# Nanobody substitutions against a Streptomyces DJ-1/PfpI family protein

Target, a DJ-1/PfpI family protein from Streptomyces (possibly one domain of it): MNRPVPTHRIALLAFPGIRAFDVSVITEVWGVDRTDRGVPAFELRRVAAGPAPVPMRGGLALTPDRTLAWLPRAGLVLVPGLDEHTAPAPEPVLAALRRAHARGTAIAALCGGAFTLAQAGLLDGRR

Starting binder, a 120-residue nanobody: DVQLVESGGGLVQAGGSLGLSCAASGTFLLVIIRGWYRQAPGKQREMVATSVLFFPPEYADSAKGRFTISRDNAKNTVYLQMNSLKPEDTAVYYCNYLGLKASMSVDAYWGQGTQVTVSS

The predicted pose of the binder on its target:
């Protein structure tokens, strides 16, 4: 069995229909280097099924920097909220999520309400 | 602005225990990291324990099994329970928060430190 994933590696799971607002919040919280202030570094990676830009509303697109093969290295998987009624997530993404869940990887879903739960300090990787 | 205030330091005999606390005087929308660091005279500051949102707590090898980080969100406070203390645990202990404020800025905050002295 692979060891538990290293601490502070975070996957932003990217697929068509994810909300740009959620992506922006995740990037600001986890994706800005603040080690010059003495705090630990995070490693945030945008993880998608392939290298193509991931479309979002408003003409925005997210450029992935890792494929789903990287997901086992993450200690936390963040699933952004979806724009209402886009296509289902691609099957490779869903399969990767199932494997991460089976490994015991922390998975947190963001759907607007997830940010409120984070304010309360209550998110623990459950879906 | 946010201020962090550590308390609970003091003098204790080897084998004893101390509980440290660190209270934040401001408000955060979200606290991403709560941590304890220490600095002994002539040494670099080192991590002792950290609590990163959505991750298990992390401990320095020197602290594992003896120290426990915990928190009370209602009091905006982080704790460090230190058991089986050794003279080499003598240091100034600092708390650290990384938090998101209502202004949507994310900043790091450090306390002034509390002295822990472990006598033989």

The site comprised target F21, V25, E28, V29 and W30 in helices; H8, R9, I10, L76, A106 and A108 in strands; and T7, R34, R37, G38, V39, P40, F42 and G75 in loops. Numbering is sequential along each chain, not by an antibody scheme.

All structures and binding outcomes here came from prediction, and none was measured experimentally. Each mutant was built on and compared with the reference, the best design up to that point. The first reference was the starting nanobody, which could not be placed reliably on the target.

## V106→D

V106→D, in the binder's CDR3, was predicted to impair binding. It exchanged a small hydrophobic side chain for a charged one, but neither design had a dependable pose to explain the result. Valine stayed.

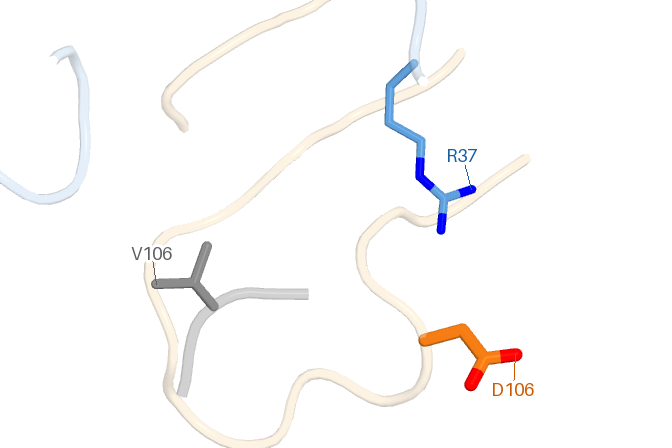
V106→D near target R37, with the old binder overlaid on the new pose, the old side chain gray, the new one orange and target residues blue. These views use one predicted model apiece and draw its polar contacts as dashes; some don't hold up in repeat predictions, and the text doesn't count them.

## L98→R

With L98→R in CDR3, the nanobody was predicted to bind more weakly. Its placement remained uncertain, so the cost of replacing leucine with a long, positive side chain could not be traced to a contact. Leucine was retained.

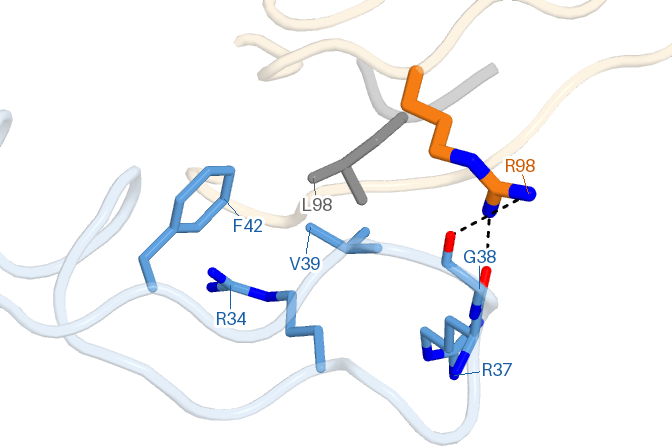
L98→R with target R34, R37, G38, V39 and F42.

## F54→S/D107→W

The F54→S/D107→W mutant was predicted to bind more weakly and was dropped. It removed an aromatic ring from CDR2 and put one in place of an acid in CDR3. No reliable pose emerged, and the two effects could not be separated.

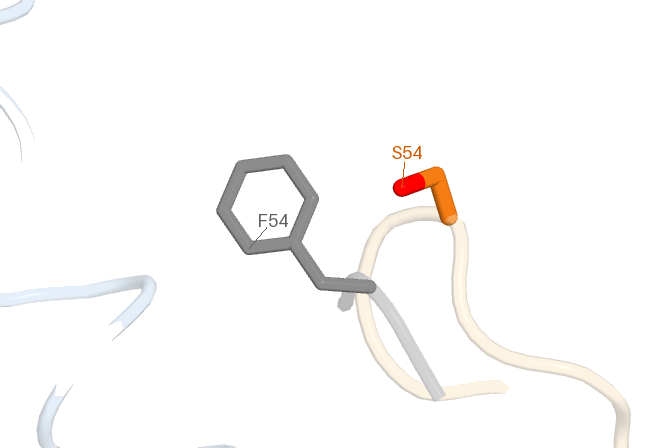
F54→S, with the old binder overlaid on the new pose and no target residue close enough to draw.

## F54→N

On its own, F54→N was predicted to impair binding. A polar amide replaced the CDR2 ring, again without a trustworthy picture of the interface. The reference stood.

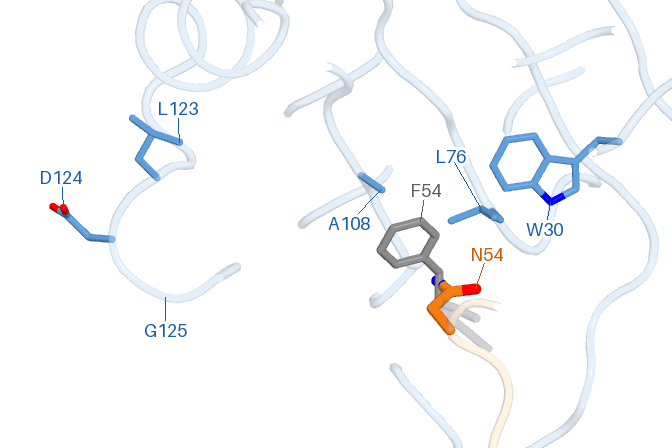
F54→N with target W30, L76, A108, L123, D124 and G125.

## F54→G

F54→G left predicted binding about the same and was not adopted. Placement was still unresolved, but the tolerance of glycine suggested that the ring was not essential at this stage.

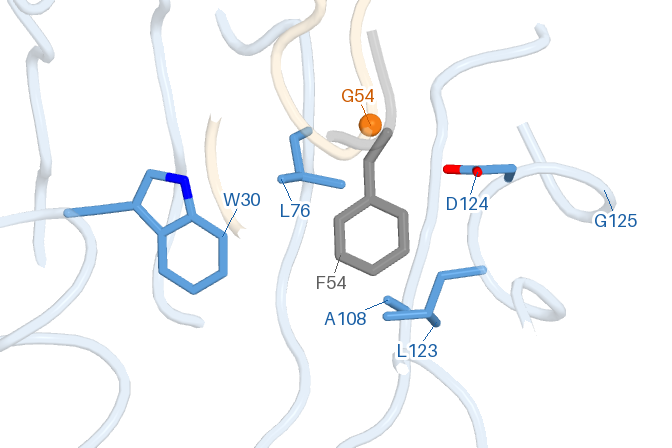
F54→G with target W30, L76, A108, L123, D124 and G125.

## F54→V

Weaker binding was predicted for F54→V, so phenylalanine remained. There were no dependable contacts to interpret. Since hydrophobic valine and polar asparagine both fared worse than glycine, neither size nor hydrophobicity alone explained this position.

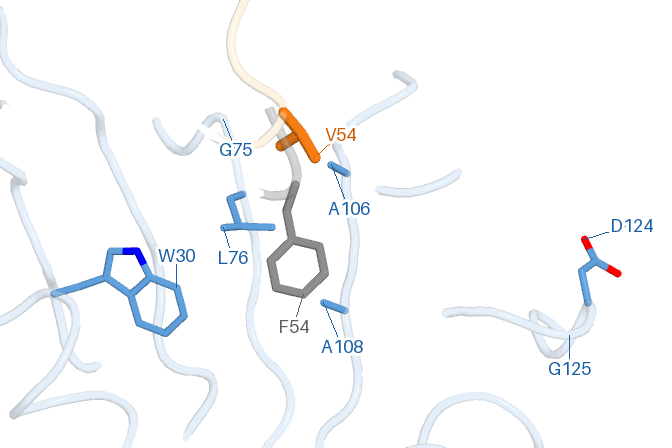
F54→V with target W30, G75, L76, A106, A108, D124 and G125.

## E58→D

E58→D, in CDR2, was predicted to improve binding, and the mutant became the reference. The nanobody now took a defined position, with D58 hydrogen-bonded to target H8. Aspartate keeps glutamate's charge on a side chain one carbon shorter, which may have helped hold the carboxylate against the histidine.

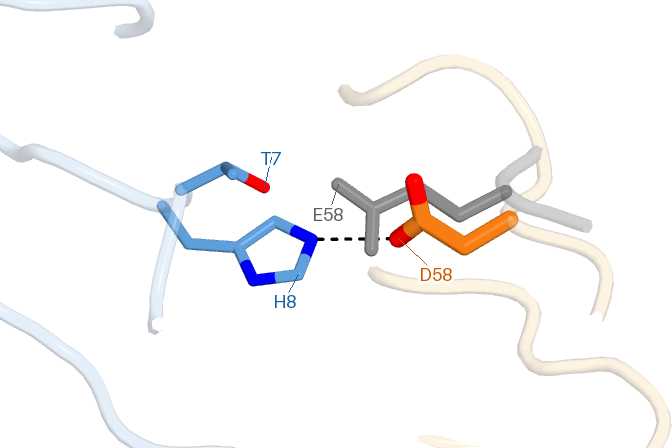
E58→D with target T7 and H8.

## I33→L/L53→R/V106→I

Together, I33→L/L53→R/V106→I were predicted to impair binding and were discarded. In the reference, binder I33 in CDR1 rested against target P40 and F42, binder L53 in CDR2 grazed target W30 and L76, and binder V106 lay against target E28, V29 and R34.

The mutant could no longer be placed reliably. A charge beside hydrophobic residues, or altered shape at either packed position, could have been responsible.

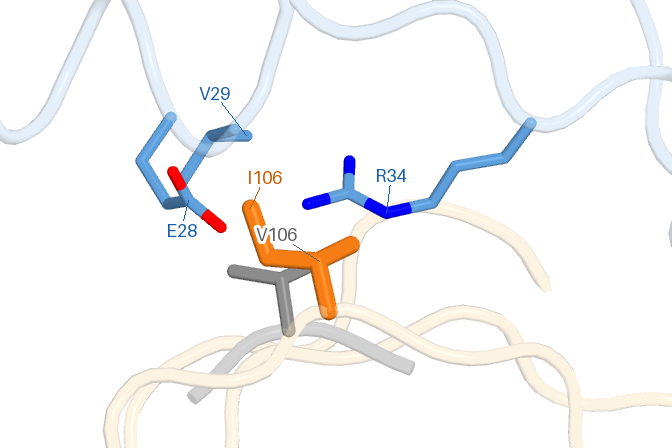
V106→I with target E28, V29 and R34, the mutant overlaid on the earlier design's pose.

## V106→P

The V106→P mutant was predicted to bind much more weakly, and valine was kept. Valine had packed against target E28, V29 and R34, whereas proline left the whole pose uncertain. Proline restricts the backbone, which this version of CDR3 may have accommodated poorly.

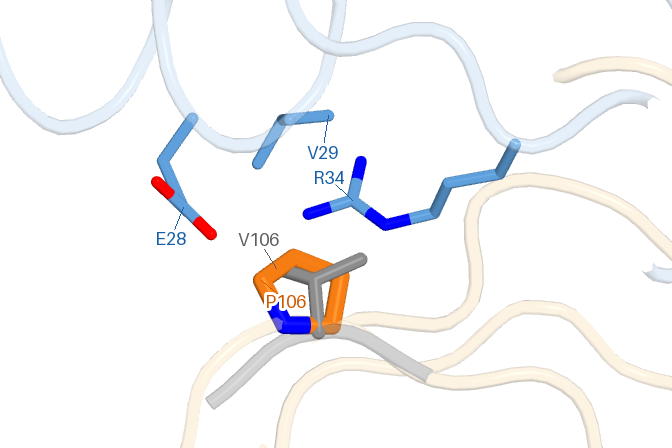
V106→P with target E28, V29 and R34.

## N96→L/L98→Y

Tighter binding was predicted for N96→L/L98→Y, and both CDR3 substitutions were carried forward. Binder N96 had only brushed target V39, and L96 made no consistent contact. Binder L98 had lightly touched target R34 and F42, whereas Y98 packed against target R34 and V39 and hydrogen-bonded to R34 and the backbone of V29.

Tyrosine offers both a broad ring and a polar tip, a plausible match for this mixed surface. The contacts pointed toward Y98, although it was not tested alone.

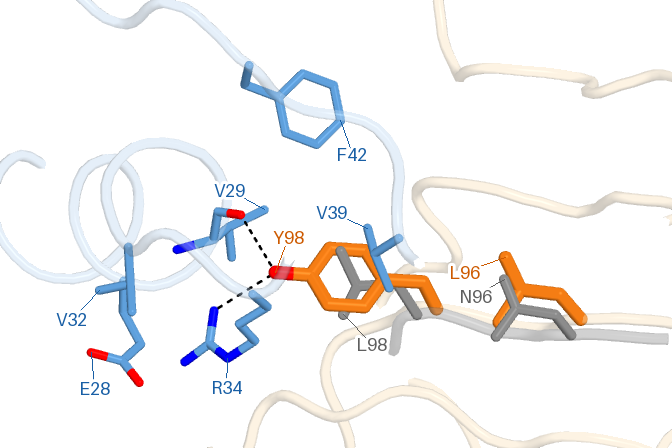
N96→L/L98→Y with target E28, V29, V32, R34, V39 and F42.

## L30→R

L30→R, in CDR1, was predicted to improve binding and entered the reference. Leucine had made marginal contact with target W30, and arginine had no steady partner.

Elsewhere, binder E46 gained a hydrogen bond to target N2, binder M47 packed against target V5, and binder D61 formed a salt bridge with target R3. Binder I32 lost its packing against target F42. Any benefit therefore seemed indirect, and the local contacts did not explain it.

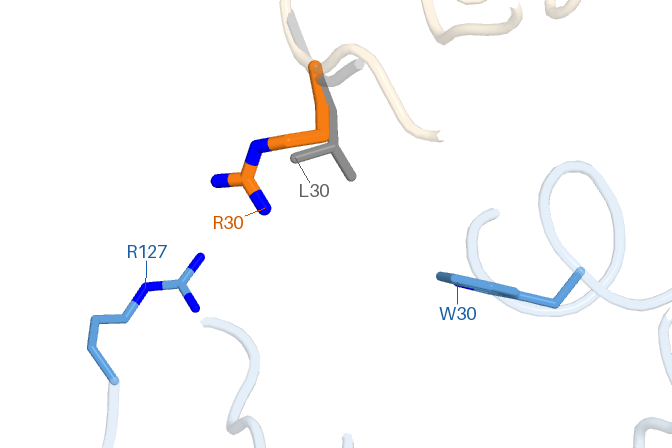
L30→R with target W30 and R127.

## M104→Y

Predicted binding was essentially unchanged by M104→Y, so methionine stayed at this CDR3 position. It had skimmed target F21 and V25, while tyrosine packed against F21. The links from binder E46 to target N2 and from binder D61 to target R3 disappeared, perhaps offsetting the aromatic contact.

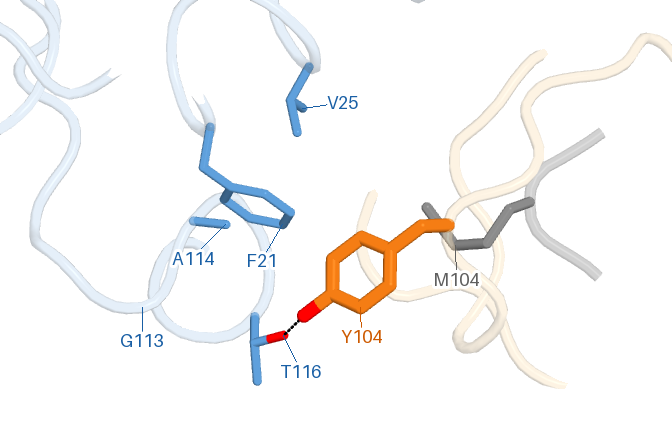
M104→Y with target F21, V25, G113, A114 and T116.

## I33→A

The I33→A mutant was predicted to bind much more tightly and became the reference. Isoleucine had contacted target P40 and F42, and alanine kept only P40. However, three other binder residues gained packing: V52 against target P40, L96 against target G38, and Y98 against target F42.

The bulky isoleucine had probably held its neighbors away from this target loop. Trimming it to a methyl group appeared to let the surfaces fit more closely.

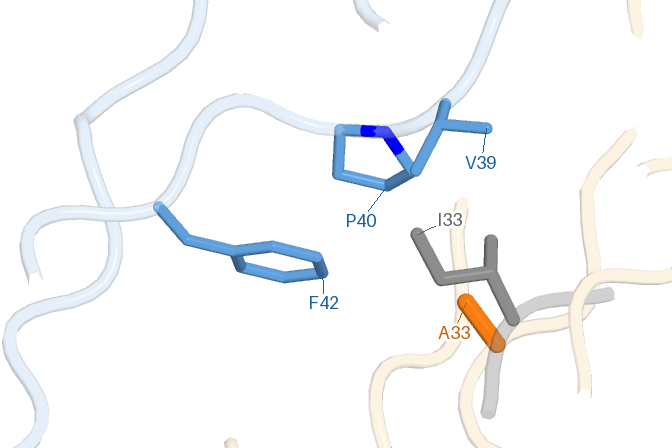
I33→A with target V39, P40 and F42.

## L96→N/G99→V/V106→P

The CDR3 combination L96→N/G99→V/V106→P was predicted to improve binding, and all three were kept. Restored binder N96 preserved leucine's packing against target G38 and added a hydrogen bond to the backbone of target R37, which leucine's side chain cannot make. Neither glycine nor valine at binder position 99 touched the target consistently.

Binder P106 retained valine's contacts with target E28 and V29 but not R34. Binder Y37, in the framework, gained packing against target G38, as did binder M104 against target V25. No single substitution could be credited, but the contrast with the earlier proline mutant suggested that proline's effect depended on the surrounding sequence.

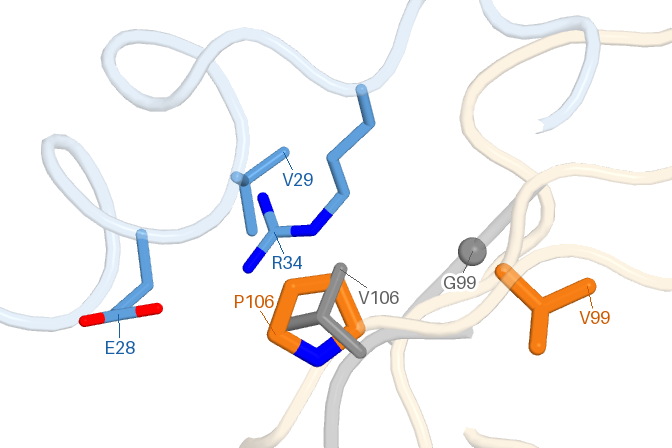
G99→V and V106→P with target E28, V29 and R34.

## P106→M

P106→M was predicted to impair binding severely, and proline was retained. Methionine kept the contacts with target E28 and V29 and also reached R34, but binder M104 lost its packing against target V25. In this background, proline may have held CDR3 in a useful shape that flexible methionine did not maintain.

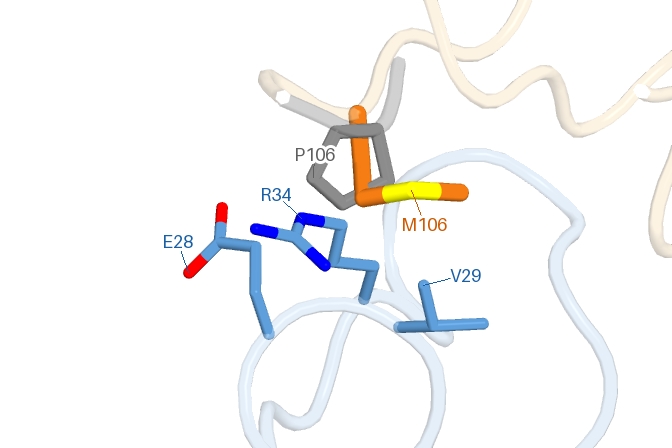
P106→M with target E28, V29 and R34.

## F54→W/F55→L/Y98→F

With F54→W/F55→L/Y98→F, the nanobody was predicted to bind more weakly, and the reference stood. Binder W54 kept phenylalanine's contacts with target L76 and A108 and added L78. Binder F55 had covered target H8, I10, G75 and L76, whereas L55 reached only H8.

Binder F98 still packed against target V29, R34, V39 and F42 but, lacking the hydroxyl, lost both hydrogen bonds. Binder P106 gained contact with target R34. The losses at positions 55 and 98 plausibly outweighed the gains, though their shares were unknown.

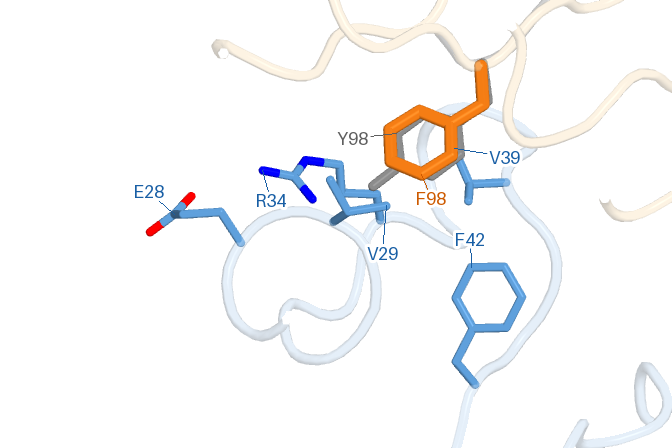
Y98→F with target E28, V29, R34, V39 and F42.

## D58→E

D58→E made little difference to predicted binding, and aspartate stayed. Its hydrogen bond to target H8 gave way to glancing contacts between glutamate and target T7 and H8. The shorter acid had helped earlier, but the more developed interface apparently depended little on that bond.

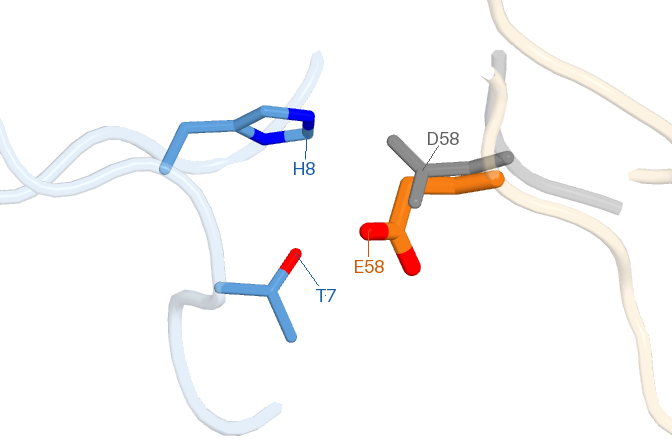
D58→E with target T7 and H8.

## The resulting design

The best design was the reference established by L96→N/G99→V/V106→P: DVQLVESGGGLVQAGGSLGLSCAASGTFLRVIARGWYRQAPGKQREMVATSVLFFPPDYADSAKGRFTISRDNAKNTVYLQMNSLKPEDTAVYYCNYYVLKASMSPDAYWGQGTQVTVSS

It differed from the start by L30→R/I33→A/E58→D/L98→Y/G99→V/V106→P, position 96 having returned to asparagine. It was predicted to bind much more tightly than the start, with a confidently modelled interface.

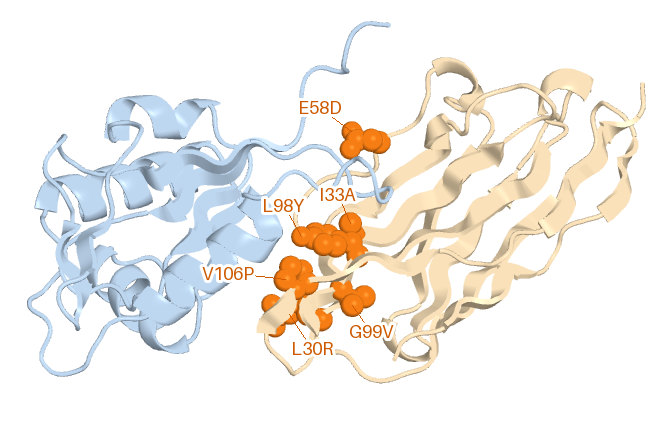
The whole final complex, with the target pale blue, the binder pale orange and side chains that differ from the start as orange spheres.

## What the target wants from a binder

The predictions favored a close fit around the target loop from R37 to F42. A small side chain at binder position 33 gave the largest single-substitution gain, leaving A33, T50 and V52 against target P40. Binder N96 and framework Y37 hydrogen-bonded to that loop's backbone, framework W110 packed against it, and binder D107 formed a salt bridge with target R37. At binder position 98, the favored residue was tyrosine, combining ring packing with hydrogen bonds to target V29 and R34.

On either side, the modelled interface was largely hydrophobic. Binder F54 and F55 covered the patch around target L76, while binder I32, L100, M104 and P106 lay along the helical residues from target F21 to W30. Proline at binder position 106 was favored only in the later background. Arginine at binder position 30 seemed to help indirectly, and aspartate at 58 mattered mainly early on.

The predictions argued against bulk at binder position 33, methionine in place of P106, and the combination that shrank F55 and removed the Y98 hydroxyl. They also gave no reason to enlarge a side chain just to add a contact, since such gains came with losses elsewhere at binder positions 104 and 106.